Mutating a minibinder against the N-terminal domain of RimO

The starting design is a helical minibinder of 93 residues. It sits against the MTTase N-terminal domain of RimO, the ribosomal protein uS12 methylthiotransferase, from Leptospira biflexa serovar Patoc. All structures and effects on binding described here are inferred by computation, not measured.

Target sequence: KSFFITTLGCPKNTVDSMAMHQSLLKEGLLPAAGPEASDFHLVNTCTFIQDATKETIQTILDSIDIKKQNKQKLVVVGCFAERAGKEISDDLPEVDLHFGTGKYDKAGEILRKNFP

Starting binder sequence: SRRVEEYLEYFEEYDEEYIEFYEEYSGESFEDFLEEIVEAYEERGYSGNPMFVFYTLKSEGLSKREVFDYMYEFMRSGEAPISFIIKFLRRRR

A model of the two together, with the target as the first chain:
Amino acid sequence: KSFFITTLGCPKNTVDSMAMHQSLLKEGLLPAAGPEASDFHLVNTCTFIQDATKETIQTILDSIDIKKQNKQKLVVVGCFAERAGKEISDDLPEVDLHFGTGKYDKAGEILRKNFP
Amino acid sequence: SRRVEEYLEYFEEYDEEYIEFYEEYSGESFEDFLEEIVEAYEERGYSGNPMFVFYTLKSEGLSKREVFDYMYEFMRSGEAPISFIIKFLRRRR
């Protein structure tokens, strides 16, 4: 099983994406060359500011289009998932899993539990 | 309120043409428009800043009239700002 992490926004999200990357490797997942080639596409979302909100939503919508053309799971994580989880559930049902901040180092365990 | 004053100051500095358009088009005070938005936002406790709806609409190349028509739709919908933005962007794809 392979993964690809799309990282939005700030330097903090880069560090958090590195933590997720290590957690996924620990669970035996391999990095993919791009989102189209992955079994798990994780979108690490940025802070709750005007430009980041539109960019985040557009990226999620693009990722939904990619998952529809490929057999994959779409996972939305980070600040947007933390603050807008209800809206993801209600308005973006194509997102297979979302979790907020603070769980990046457990991403591999979370995927294993939800997609055995 | 303080929130309305902050928004009004921002519009006066960066988007005065939207103030001018709204007041000419509607015949009503732009400050009263902002008060209505802020009151609705504060009463409902929704996630997201309602001004994000405005800036998303503006960024989509809409005319000033279209921006305010969508803002009216947003305000009447009772939806959270983030939910409205998601639905708006989906419709445009």

The binder's sixth helix supplies most of the interface. Its I82, I85, I86 and L89 cover a nonpolar patch formed by target I57, F80 and L92, while its K87, R90 and R93 form salt bridges with target D91, E94, D62 and D65. From the fourth helix, binder F52 and Y55 rest against target Q50, and binder S59 and E60 engage target K54. In a loop, binder S47 hydrogen bonds to target E87.

Every mutation is in the binder. Each variant is built on and compared with the baseline, meaning the best design so far.

We begin with K87L, which replaces the lysine paired with target D91. Is K87L predicted to weaken or strengthen binding?

Result: It strengthens predicted binding slightly and joins the baseline. The leucine only grazes target D91. Binder T56 now meets target K54, while binder Y55 and I85 lose their contacts with target Q50 and I57, respectively. These shifts do not clearly explain the small gain.

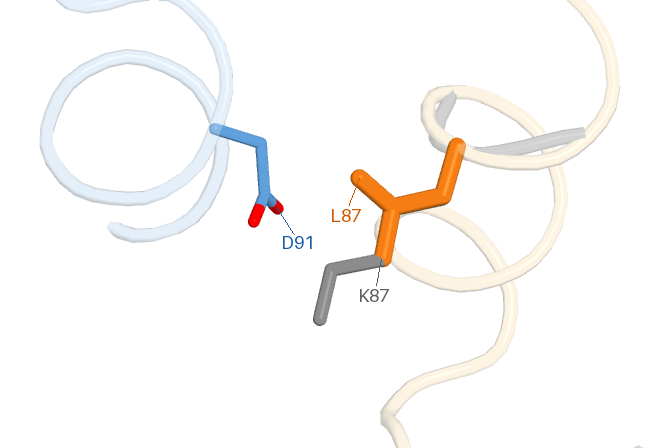
K87L beside target D91, with the old side chain in gray, the new one in orange and the target in blue. These views use one predicted model apiece and draw its polar contacts as dashes; the text follows the consensus of the predictions, so the two can differ.

Y55R replaces a tyrosine that now has no lasting contact with the target. Which better describes this variant in the model: a stronger binder than the baseline, or a weaker one?

Result: Probably a weaker one, so the baseline stands. The arginine finds no consistent partner either, leaving the cause unclear.

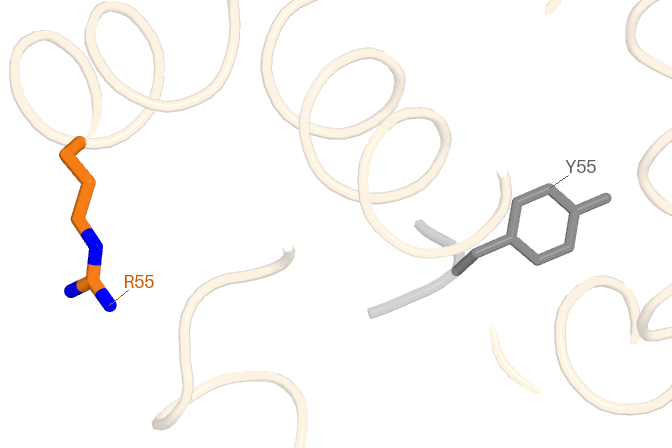
Y55R, with the old binder laid onto the new pose and no target residue near enough to draw.

F52D puts a small acid in place of a ring that lies against target Q50 and T53. Does it improve predicted binding?

Result: No, it probably makes it worse, and it is set aside. The aspartate keeps target T53 but loses Q50, while binder Y55 and I85 regain their starting contacts. A charge without a partner may be a poor exchange for the ring's packing.

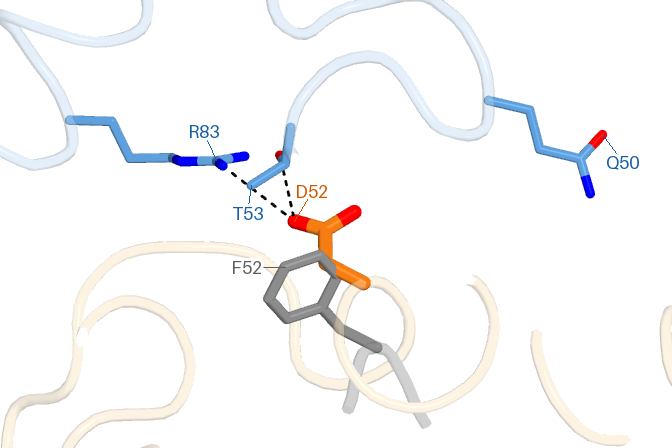
F52D with target Q50, T53 and R83.

Now take R44E, F52A and I82T together. Binder R44 has no stable target contact, F52 touches target Q50 and T53, and I82 nestles against target F80, A84 and E87. Is the combination expected to weaken or strengthen binding?

Result: It weakens predicted binding greatly and is dropped. The binder cannot be placed reliably, so there are no new contacts to read. Shrinking two nonpolar interface residues is a plausible cause, but their effects cannot be separated from each other or from the charge reversal.

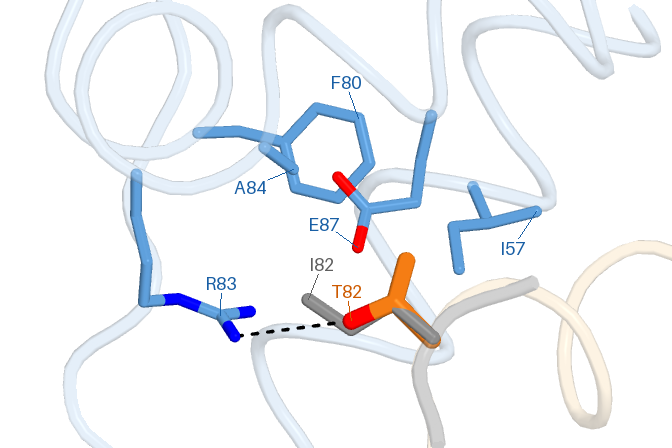
I82T with target I57, F80, R83, A84 and E87.

F52S swaps that same ring, lying on target Q50 and T53, for a small neutral side chain. Is this variant modelled as a stronger binder or a weaker one?

Result: Neither; its predicted binding is about the same, and the baseline stays. The serine touches target T53, binder Y55 packs against and hydrogen bonds to target Q50, and binder S47 bonds to the backbone of target R83. These gains may offset the missing ring.

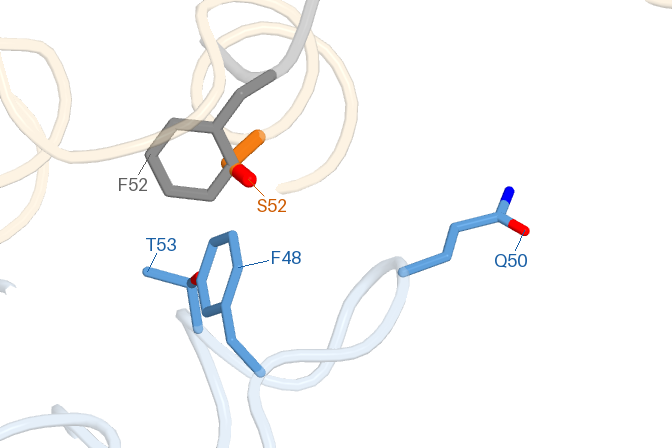
F52S with target F48, Q50 and T53.

Consider Y55R, A80S and L87K. Binder Y55 has no regular partner, A80 just brushes target E87, and L87 just brushes target D91. Does this set improve predicted binding?

Result: Yes, and it becomes the baseline, undoing K87L. Binder S80 hydrogen bonds to target E87, binder K87 recovers its salt bridge with target D91, and binder R55 lightly touches target Q50. Binder I85 also returns to target I57, while binder T56 leaves target K54. Giving the target's acids polar partners plausibly helps, but no single mutation can take the credit.

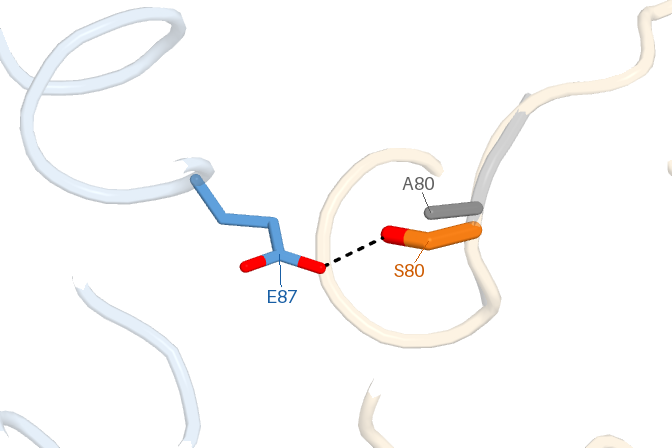
A80S with target E87.

On this baseline, binder F52 leans on target I49 and Q50. Is F52D predicted to weaken or strengthen binding here?

Result: Neither; predicted binding is steady, and the mutation is not kept. The aspartate hydrogen bonds to target T53, binder T56 meets target K54, and binder I82 reaches target A84. The hydrogen bond may compensate for the ring in a way the earlier aspartate could not.

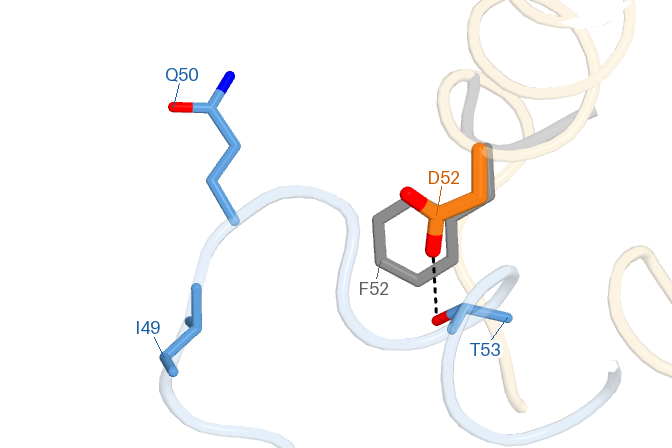
F52D with target I49, Q50 and T53.

K87N, L89W and R93K all fall at the binder's C-terminal end. Its K87 pairs with target D91, and its L89 touches target I57 and Q58. Its R93 hydrogen bonds to target Q58, lies on target L61 and bridges to target D62 and D65. Should we expect a stronger binder or a weaker one?

Result: A far weaker one is predicted, and the baseline holds. The asparagine hydrogen bonds to target D91, the tryptophan spreads over target K54, I57, Q58 and L61, and the new lysine keeps only target D62. Binder E60 also loses its salt bridge with target K54. The bulky ring may disturb the fit while the other mutations thin out the charge pairing, though none is tested alone.

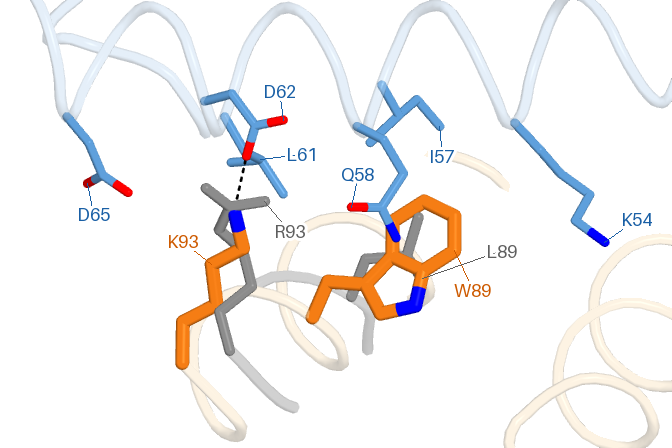
L89W and R93K with target K54, I57, Q58, L61, D62 and D65.

F52S now removes the ring from its place against target I49 and Q50. Does it improve predicted binding on this baseline?

Result: Yes, and it is carried forward. The serine hydrogen bonds to target D51, while binder T56 gains target K54 and binder I82 gains target A84. Aspartate brings the same packing gains without a benefit, so the difference may be the hydroxyl, which can donate a hydrogen bond to an acid. The earlier, neutral F52S variant lacks that bond, suggesting that the serine's value depends on its surroundings.

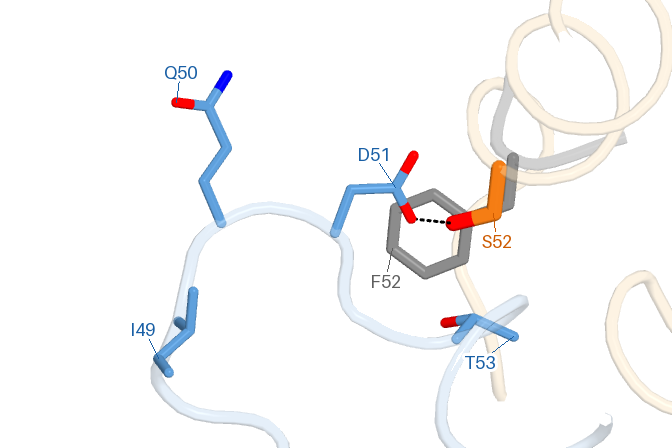
F52S with target I49, Q50, D51 and T53.

N49L places a nonpolar side chain in a binder loop, where the asparagine makes no persistent target contact. Does it weaken or strengthen computed binding?

Result: It weakens it greatly in the model and is discarded. The leucine packs against target F48, and nearby binder G45, Y46 and S52 form new hydrogen bonds. Meanwhile binder S47 loses its bond to target E87, and binder K87 its salt bridge with target D91. Reaching the new contact may pull the loop out of a better arrangement; added contacts need not mean a better fit.

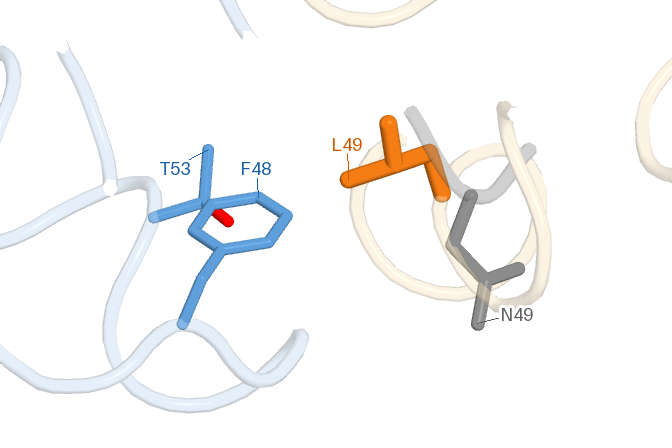
N49L with target F48 and T53.

Next come R55E, S59E and M71L. Binder R55 now lies against target D51 and forms a salt bridge with it, binder S59 hydrogen bonds to target K54, and binder M71 has no lasting target contact. Is the variant predicted to be a stronger binder or a weaker one?

Result: A weaker one, so it is not adopted. Binder E59 gains a salt bridge with target K54, but both new glutamates sit near the negative charge of target D51. Binder L71 remains unengaged. Repulsion may outweigh the new pairing.

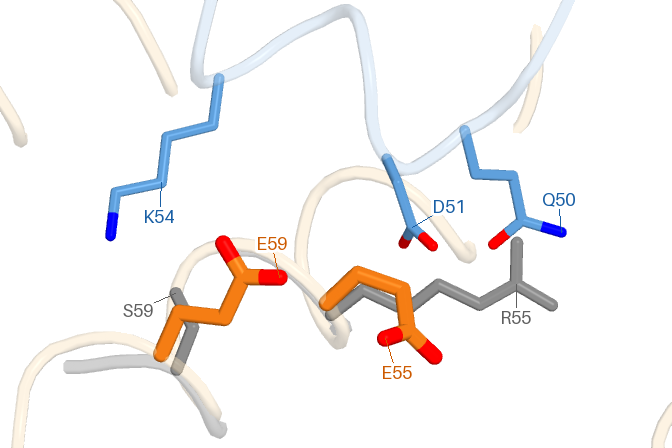
S59E and R55E with target Q50, D51 and K54.

R55E alone reverses the charge of the arginine paired with target D51. Does it improve predicted binding?

Result: No, it makes it worse, and the arginine stays. The salt bridge gives way to neighboring negative charges, and binder S47 loses its bond to target E87. This mutation is enough to do harm by itself, most likely by turning attraction into repulsion.

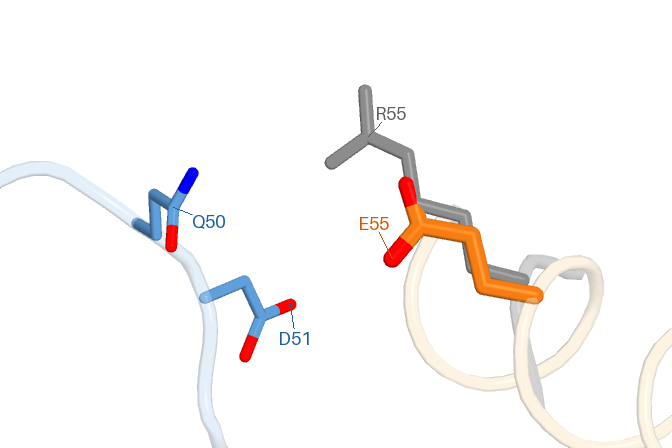
R55E with target Q50 and D51.

S59D puts an acid where serine hydrogen bonds to target K54. Is it expected to weaken or strengthen binding?

Result: Neither; predicted binding holds level, and the serine is retained. The aspartate packs against target K54 and bonds to it through the backbone, but forms no salt bridge, which may be why the charge adds little. Binder S47 loses target E87 here too, so that loss alone is an unlikely explanation for other setbacks.

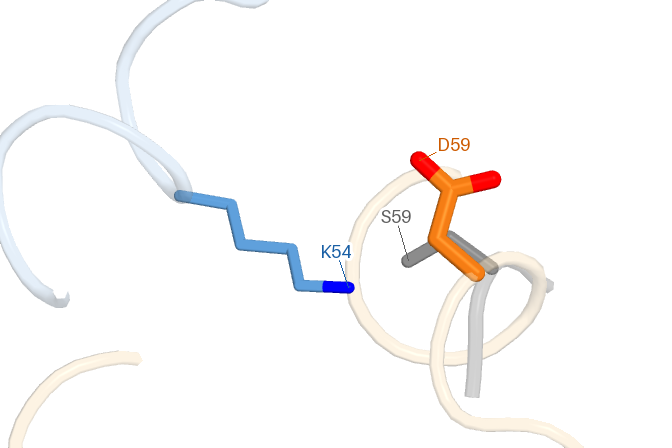
S59D with target K54.

Take S52F, S59E and I82L together. The two serines hydrogen bond to target D51 and K54, respectively, and the isoleucine sits against target F80, A84 and E87. Does the model give a stronger binder or a weaker one?

Result: A weaker one, leaving the baseline unchanged. The phenylalanine rests on target Q50 without the bond to target D51. The glutamate pairs with target K54 but lies near target E55, a like charge. The leucine keeps the isoleucine's partners, though binder T56 and I85 lose their packing. Undoing F52S plausibly contributes, but the other mutations may share the cost.

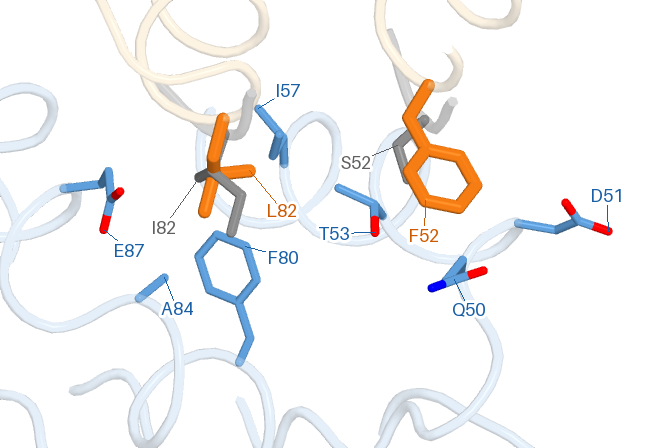
I82L and S52F with target Q50, D51, T53, I57, F80, A84 and E87.

R55F substitutes an aromatic ring for the arginine that packs and pairs with target D51. Does it improve predicted binding?

Result: No, it makes it worse and is not kept. The ring lies against target Q50 and D51 but cannot form a salt bridge. With glutamate also falling short, the positive charge appears to matter more here than bulk.

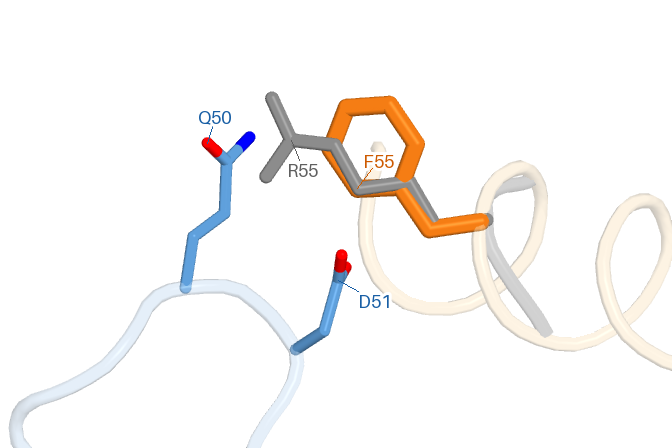
R55F with target Q50 and D51.

The best design overall carries F52S, Y55R and A80S. It is predicted to bind far better than the starting design, with a confidently modelled interface.

Final binder sequence: SRRVEEYLEYFEEYDEEYIEFYEEYSGESFEDFLEEIVEAYEERGYSGNPMSVFRTLKSEGLSKREVFDYMYEFMRSGESPISFIIKFLRRRR

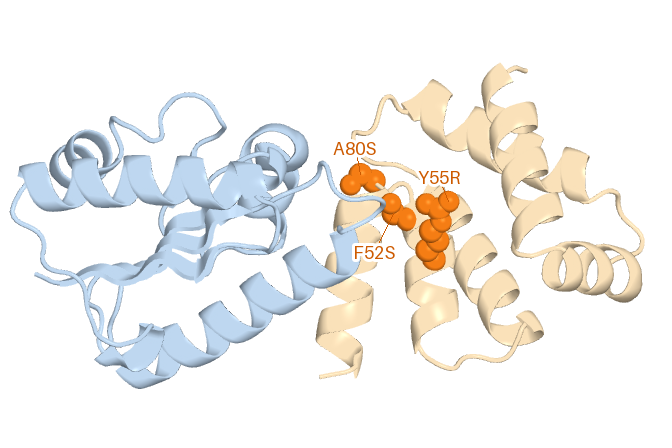
The whole final complex, with the target in pale blue, the binder in pale orange and the side chains changed by F52S, Y55R and A80S as orange spheres.

What, then, does this target want? The predictions favor a nonpolar core bordered by partners for the target's charges. Aliphatic side chains at binder positions 82, 85, 86 and 89 cover target I57, F80 and L92, while binder R90 and R93 meet target E94, D62 and D65. None of these positions is tested alone, so their individual importance is inferred. Binder K87 pairs with target D91, although leucine does slightly better there in the starting design.

At the edges, the predictions favor small hydrogen bond donors at binder positions 52 and 80, facing target D51 and E87, and a positive side chain at 55, also facing target D51. These work in context, since neither F52S nor Y55R helps on the earlier baseline. Near target K54, binder S59 and E60 suffice, and another acid brings no evident gain. The predictions argue against an acid or phenylalanine at binder position 55, leucine at 49, and combinations that shrink both 52 and 82 or enlarge 89 while trimming the nearby salt bridges.